# Nanobody substitutions at a helix and sheet surface of ubiquitin-conjugating enzyme E2 A

A tryptophan in the C-terminal helix of ubiquitin-conjugating enzyme E2 A marks the site examined here. Nearby lie a group of acidic residues, a partly hydrophobic sheet and the N-terminal helix. The binder is a nanobody (VHH), numbered sequentially along its chain. All structures are computed models of the complex, and every binding outcome is a prediction drawn from them rather than a measurement.

Target sequence: MSTPARRRLMRDFKRLQEDPPAGVSGAPSENNIMVWNAVIFGPEGTPFEDGTFKLTIEFTEEYPNKPPTVRFVSKMFHPNVYADGSICLDILQNRWSPTYDVSSILTSIQSLLDEPNPNSPANSQAAQLYQENKREYEKRVSAIVEQSWRDC

Starting nanobody: EVQLVESGGGLVQPGGSLRLSCAASGFTSSRRATSWVRQAPGKGLEWIGRIFSSGRIRYNPSLKSLVTISRDNSKNTLYLQMNSLRAEDTATYYCARLEIIDFSARLIWGQGTTVTVSS

Backbone model:
Amino acid sequence: MSTPARRRLMRDFKRLQEDPPAGVSGAPSENNIMVWNAVIFGPEGTPFEDGTFKLTIEFTEEYPNKPPTVRFVSKMFHPNVYADGSICLDILQNRWSPTYDVSSILTSIQSLLDEPNPNSPANSQAAQLYQENKREYEKRVSAIVEQSWRDC
Amino acid sequence: EVQLVESGGGLVQPGGSLRLSCAASGFTSSRRATSWVRQAPGKGLEWIGRIFSSGRIRYNPSLKSLVTISRDNSKNTLYLQMNSLRAEDTATYYCARLEIIDFSARLIWGQGTTVTVSS
């Protein structure tokens, strides 16, 4: 039986197929439309440039009224990403809107790579380096970018 | 249909130089990140360097003094200049480039070009 959440996810997938945003990709997992695999390329001109980061997106039957859970599977070093890959981003929490879809979620996370939010530090070491030692921050980010290519 | 073709390999004496080329066709963007990788006989893959979509270049630190990567976007061609070649630089040299195919990021490889450094 098709549910409202499942019907909405089919529309989100169709949008991704027909009008793919630059540098992001996503699709339902083979056996479960409620769990997606996604890829984000790091934005040009940032320390994350061309990093190839894998994510999972887990939906509930309350989607789109409630946000999905999004995690980086790829190793990450970013002020707003927890060690377990979960993401501190307002649109996934208190600023969620049912009008957001998978495309807008992925592009917002891609933009977060370039624009860390200093008010929500999820990784204190990354947040400290971002503010106080940009050279070391970029060195640490370069390492995870290289790791992301090895995982391809 | 995406394709990478390496060329410029051959036999060279120790101390010599070569410039390898990697010609790209069929990709959705002329600026995708592209890498040079080599494999010596009986050995694993060794990463040489990468040119990013922005044009920024990063090298394997152990090879940095020996190689230079450059790109000609008008020809969709990436170059690897190698100098002061040694017998240990004998390998098949590949370029590899990122592409999104069927909603997945994939690394597309060329067929390789062989460099032999020998007296």

Each step makes substitutions in the template, the best design up to that point.

## CDR2 and the C-terminal helix

Step 1 makes S54D+R58K in CDR2. Binder S54 lies against target E44 and hydrogen bonds to E49, while binder R58 hydrogen bonds to target S142. The variant underperforms in silico and has no reliable pose. Repulsion between the new aspartate and the target's glutamates is plausible, but its effect cannot be separated from that of the lysine.

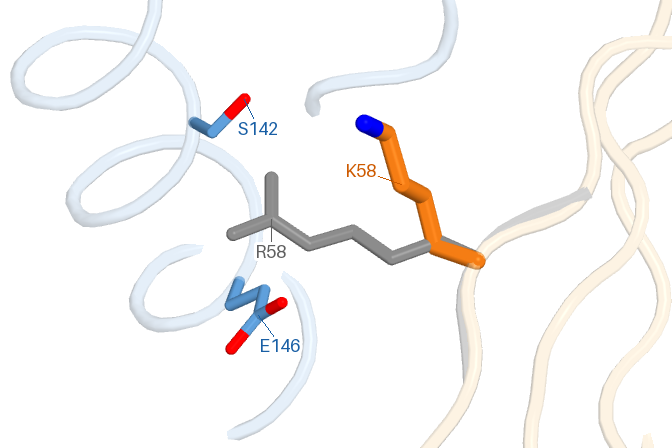
R58K, overlaid on the template pose, with the old side chain in gray, the new one in orange and target S142 and E146 in blue. The close-ups each come from a single predicted structure, whose polar contacts are dashed; some don't hold up in repeat predictions, and the text doesn't count them.

Step 2, R50G, removes a CDR2 side chain that rests on target W149. The substitution is predicted to be deleterious, and the model gives no dependable placement. The long arginine probably supplies a surface against the indole ring that glycine cannot.

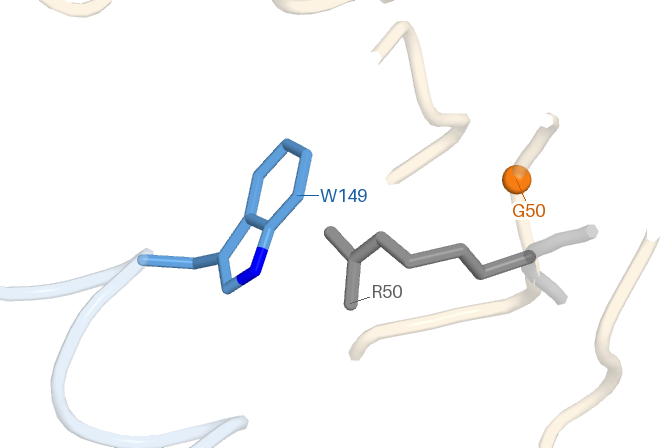
R50G beside target W149.

In step 3, S54N+A105W changes the serine at target E44 and E49 and a CDR3 alanine that touches V39 and F41 on the target's sheet. The pair underperforms the template in silico. Its contacts are uncertain; tryptophan may be too bulky for the space a methyl group occupies, though the asparagine could also contribute.

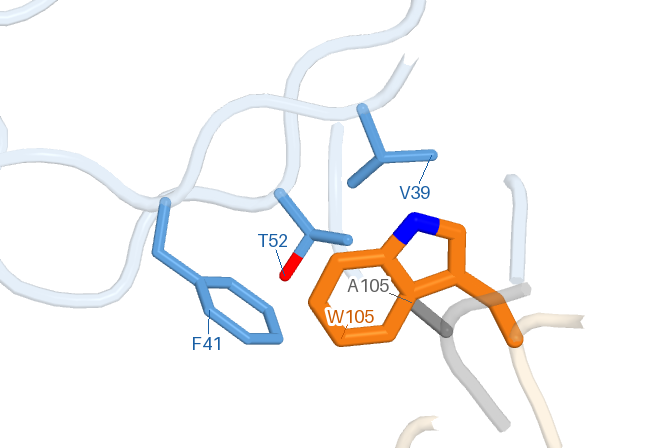
A105W, overlaid on the template pose, with target V39, F41 and T52.

## CDR1 and CDR2 around the acidic residues

Step 4 introduces A33G+S104T. Binder A33, in CDR1, sits against target D50, and S104, in CDR3, only grazes target S25. The combination is predicted to be beneficial and becomes the template. G33 now scarcely reaches D50, and T104 has no persistent partner. Elsewhere, binder R50 gains a salt bridge to D50 and binder L98 meets target C152. Removing the methyl group may give the charged pair room to form, although neither substitution is tested alone.

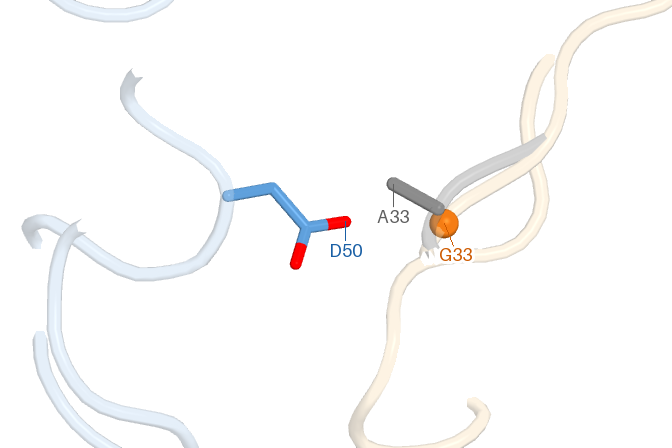
A33G beside target D50.

Step 5, I57T, alters a CDR2 residue with no lasting target contact. The variant outperforms the template in silico, so T57 is carried forward. The threonine also stays off the target, but neighboring R58 gains a salt bridge to target E146. Any benefit is probably indirect, perhaps through the positioning of CDR2.

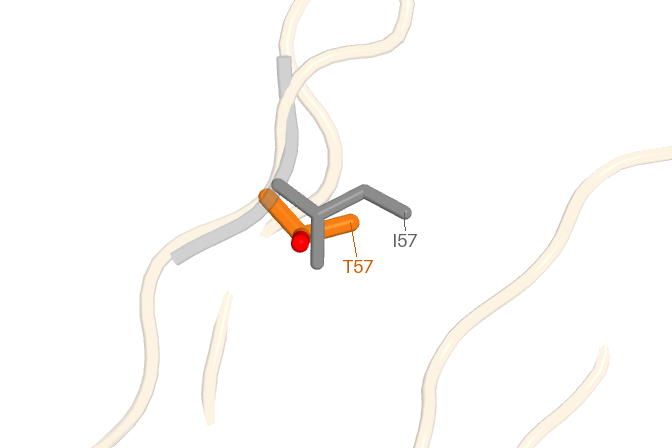
I57T, with no target residue close enough to be drawn.

## The sheet face and its flanking helices

Step 6 combines G33F+F103L. Binder G33 is marginally in contact with target D50, while F103, in CDR3, nestles against helix residues F13 and Q17 and strand residue A27 of the target. The predicted effect is strongly deleterious, with no credible pose. A ring at position 33 may crowd D50, and leucine may fill the helix-sheet junction less well than phenylalanine.

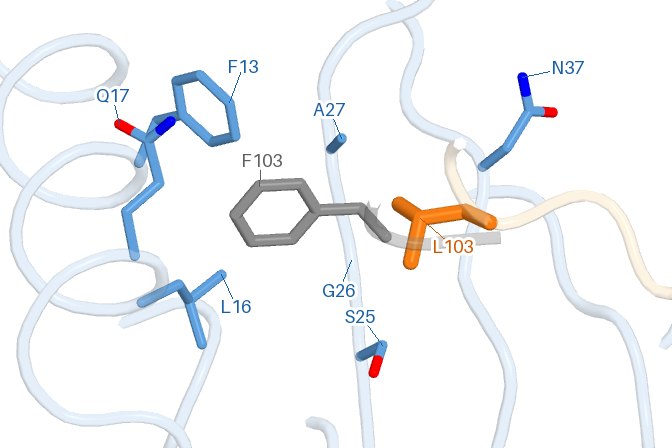
F103L among target residues including F13, Q17 and A27.

In step 7, R56N+I100L replaces a CDR2 arginine that forms a salt bridge with target E49 and a CDR3 isoleucine lying on target S25 and F41. This variant underperforms in silico. N56 retains only a faint contact with E49, whereas L100 spreads over target G23, V24, S25, V39 and F41. Binder S53 also gains contact with target E44, and S54 a backbone hydrogen bond to E49. The lost charge pair may outweigh these additions, or leucine may fit less well despite touching more of the sheet.

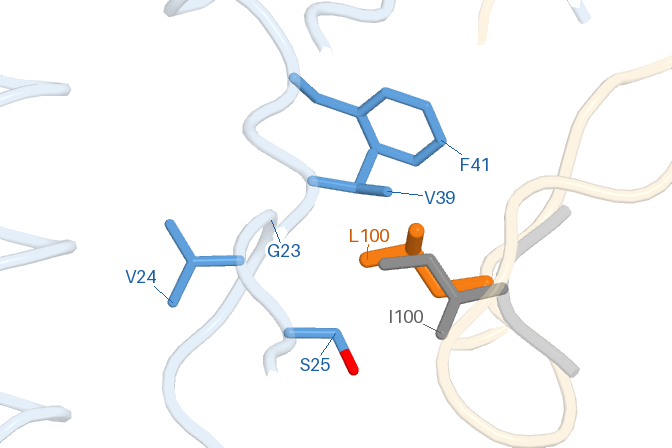
I100L with target G23, V24, S25, V39 and F41.

Step 8, R58H, exchanges the arginine that hydrogen bonds to target S142 and pairs with E146. The substitution is predicted to be neutral, and the template keeps R58. Histidine only brushes E146, and the salt bridge from binder R50 to target D50 disappears, while binder S53 and S54 gain hydrogen bonds to target E49. These may compensate, which suggests that neither salt bridge is indispensable.

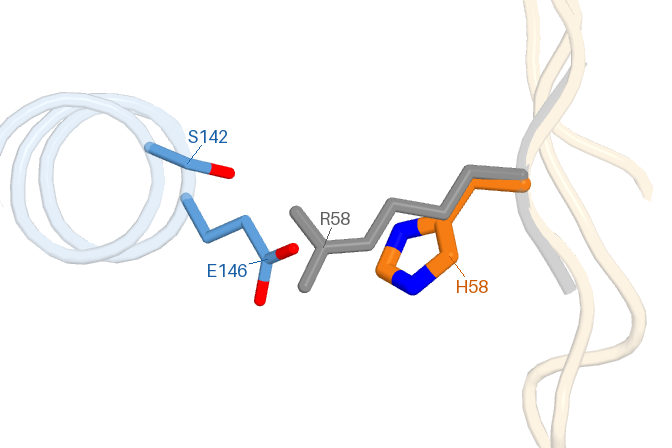
R58H near target S142 and E146.

Step 9 makes R32L+R58N, changing a CDR1 arginine that leans on target F41 along with the arginine at S142 and E146. The variant underperforms by a wide margin in silico. L32 still touches F41, N58 has no stable contact, and binder R50 loses its salt bridge to D50, although S54 gains a backbone hydrogen bond to E49. Since similar losses are tolerated in step 8, the contacts do not fully explain so large a decline.

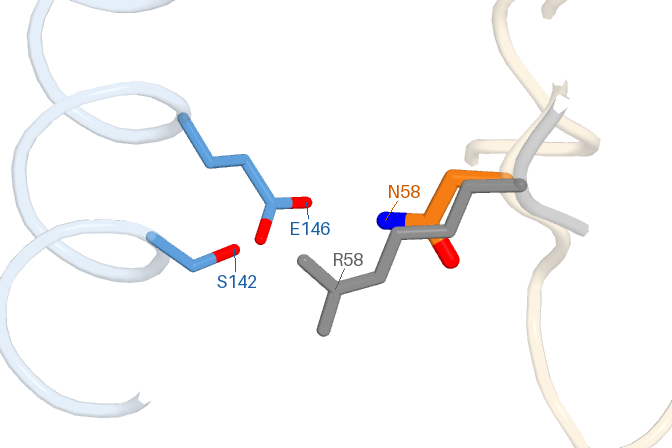
R58N near target S142 and E146.

## The acidic patch and the CDR3 contact surface

Step 10 introduces S53R+S54K. Binder S53 makes hydrogen bonds to target D50, including through the backbone, and S54 hydrogen bonds to target E49. The pair is predicted to be strongly deleterious and yields no trustworthy pose. Positive charge might seem suited to an acidic patch, but this closely apposed turn probably lacks room for long side chains.

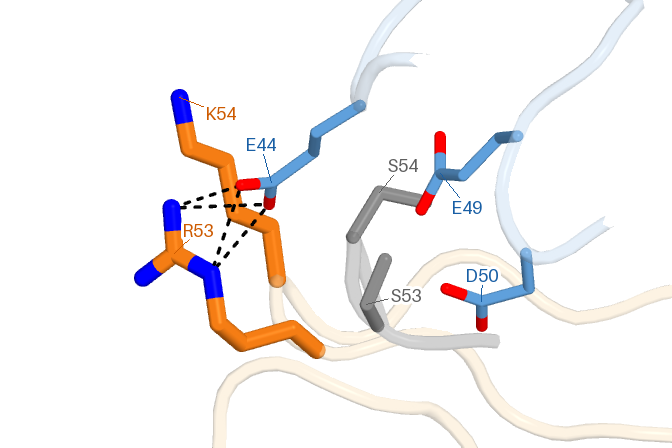
S53R+S54K with target E44, E49 and D50.

In step 11, R56Y+I100P replaces the arginine paired with target E49 and the isoleucine on target S25 and F41. In silico, the variant underperforms severely, and its placement is unresolved. Tyrosine cannot form the salt bridge, and proline may distort CDR3; either could account for the result.

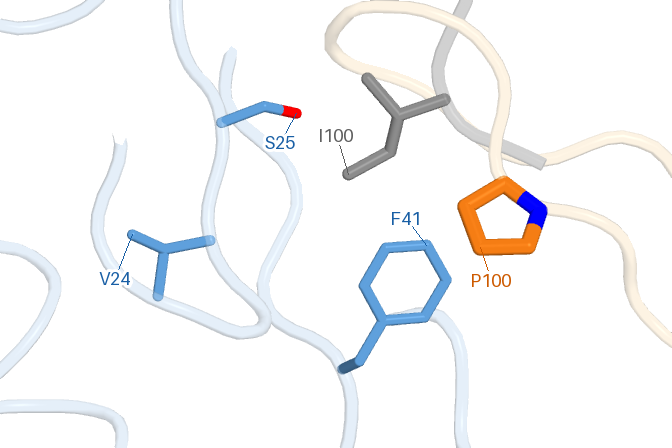
I100P with target V24, S25 and F41.

Step 12, F103M, changes only the ring that contacts target F13, Q17 and A27. The substitution is predicted to be highly deleterious, and no reliable complex emerges. Because methionine is also hydrophobic, the result suggests that this junction favors the flat, rigid shape of phenylalanine. Step 6 is consistent with that reading.

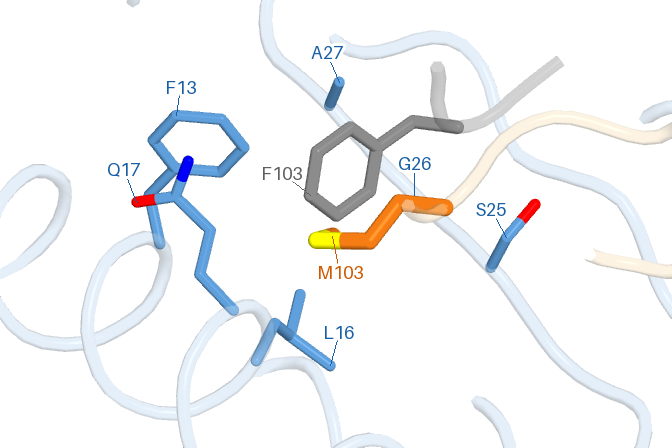
F103M among target residues including F13, Q17 and A27.

## The surface around target F41, D50 and W149

Step 13 makes R50T+S54K. Binder R50 lies against target W149 and forms a salt bridge with D50, while S54 hydrogen bonds to target E49. The variant greatly underperforms in silico and lacks a well-defined pose. Threonine is probably too short to replace the arginine, in line with step 2, and lysine may again crowd the CDR2 turn.

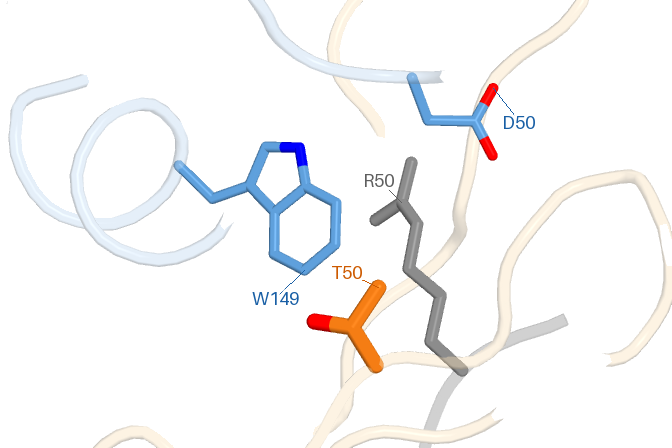
R50T beside target D50 and W149.

Step 14, G33H+R50W, places rings at the glycine bordering target D50 and at the arginine spanning D50 and W149. The prediction is strongly deleterious. The nanobody shifts, with W50 touching W149 but forming no salt bridge, and H33 just reaching target D50 and T52. Binder R31 replaces R32 on target F41, binder F52 leaves E49, and S53 loses its backbone hydrogen bond to D50. The added bulk appears to displace the surrounding loops.

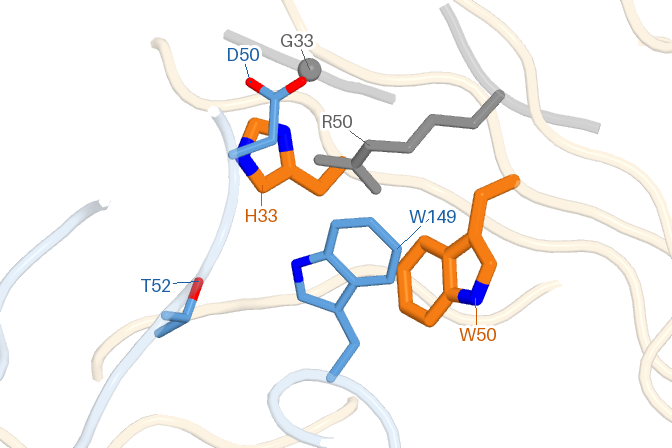
G33H+R50W with target D50, T52 and W149.

In step 15, R31Y+R32Y replaces adjacent CDR1 arginines, the first lightly touching target E44 and the second resting on F41. The variant underperforms markedly in silico, and its contacts cannot be assigned. Loss of positive charge near the acidic patch is one possible cause, and a poor fit of the rigid rings is another.

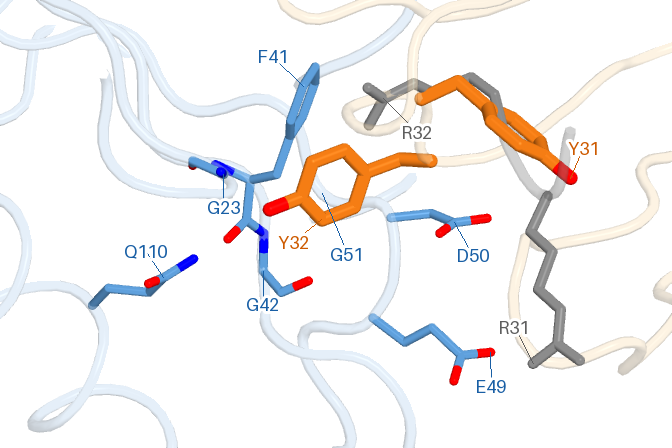
R31Y+R32Y, overlaid on the template pose, with target residues including F41, E49 and D50.

Step 16 combines G33F+E99D. Binder G33 skims target D50, and E99, in CDR3, has no consistent target contact. The pair is predicted to be strongly deleterious, with no dependable pose. Every variant with a large residue at position 33 fares poorly, which suggests crowding near D50, although each also carries a second substitution.

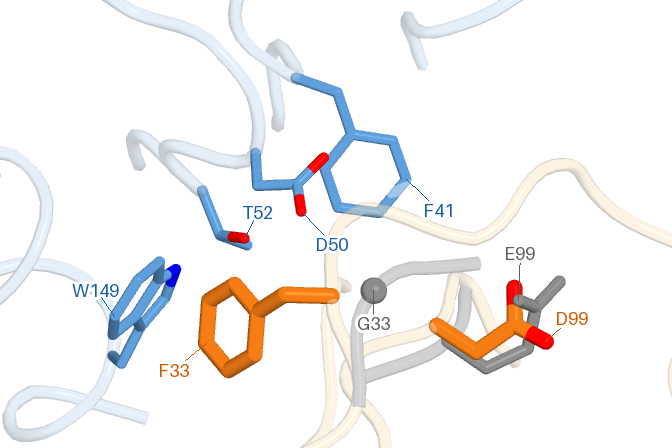
G33F+E99D, overlaid on the template pose, with target F41, D50, T52 and W149.

## CDR2, CDR3 and the target's C-terminal region

Step 17 introduces R58Y+A105P, altering the arginine at target S142 and E146 and the alanine on target V39. In silico, the variant underperforms heavily and cannot be placed with confidence. Since position 58 tolerates histidine, a proline-induced change in the CDR3 backbone is a reasonable suspect, but the larger tyrosine is not excluded.

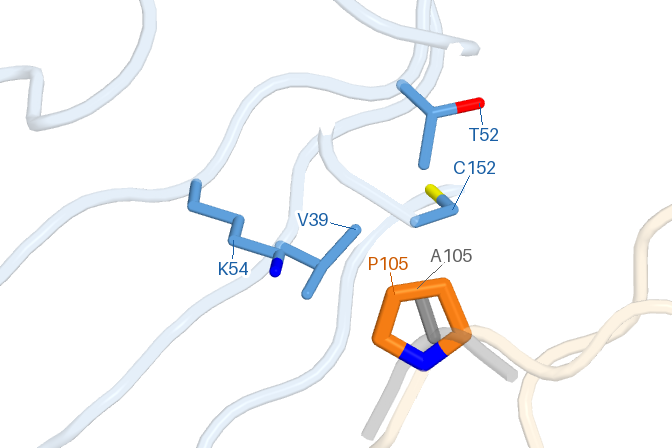
A105P with target V39, T52, K54 and C152.

Step 18 makes S54G+L107Y. Binder S54 hydrogen bonds to target E49, while L107, in CDR3, has no sustained target contact. The pair is predicted to be beneficial and is retained. G54 makes a backbone hydrogen bond to E49, and neighboring S53 gains hydrogen bonds to the same residue. Y107 hydrogen bonds to the backbone of target W149 and lies against C152. Glycine may let the turn settle closer, while tyrosine offers reach and a hydroxyl that leucine lacks. Their separate contributions are unknown.

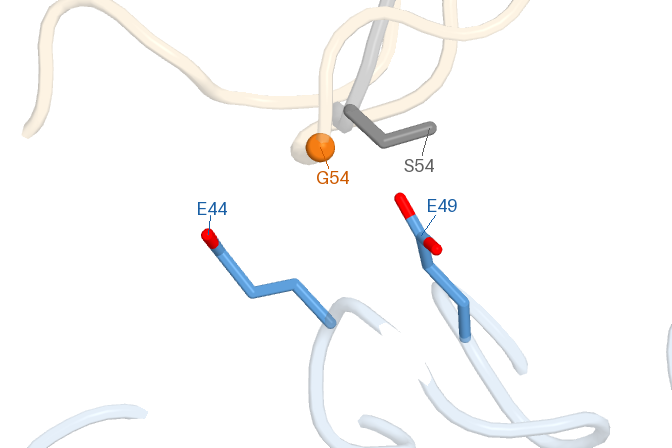
S54G beside target E44 and E49.

## The whole interface

The best design is the step 18 variant, which carries A33G+S54G+I57T+S104T+L107Y. It far outperforms the starting nanobody in silico, and its interface is modeled with moderate confidence.

Best design: EVQLVESGGGLVQPGGSLRLSCAASGFTSSRRGTSWVRQAPGKGLEWIGRIFSGGRTRYNPSLKSLVTISRDNSKNTLYLQMNSLRAEDTATYYCARLEIIDFTARYIWGQGTTVTVSS

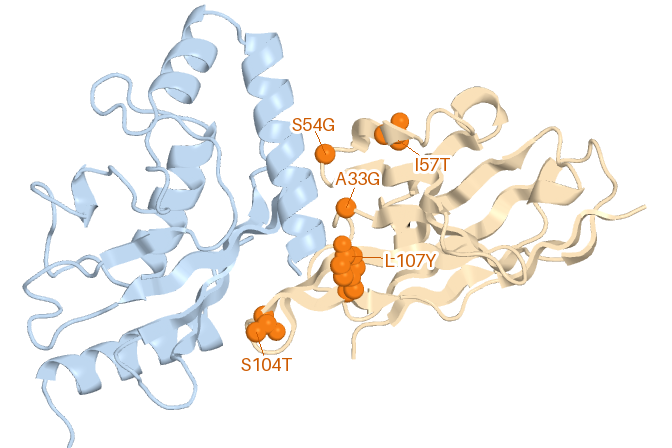
The whole complex, with the target in pale blue, the binder in pale orange and side chains that differ from the start as orange spheres.

On the target's sheet and N-terminal helix, the predictions favor closely fitted hydrophobic side chains from CDR3. The clearest preference is for aromatic F103 against target F13, Q17 and A27. Beside it, branched I100 covers target S25 and F41, and small A105 meets V39. At the target's C-terminal end, binder R50, F52 and L98 gather around W149, and Y107 reaches its backbone and C152.

At the target's acidic residues, the favored design combines arginines with small residues. Binder R31 pairs with E44, R50 with D50 and R58 with E146, although histidine is tolerated at position 58. Binder R32 rests on target F41, and R56 is also retained. Serine at 53 and glycine at 54 hydrogen bond at close range within the E49 and D50 patch, and glycine at 33 appears to leave room for R50.

The predictions argue against removing the R50 side chain or replacing the F103 ring with an aliphatic group. With less certainty, because the evidence comes from paired substitutions, they also disfavor bulk at binder positions 33, 53, 54 and 105, negative charge at 54, proline at 100 or 105, and loss of the arginines at 31, 32 and 56.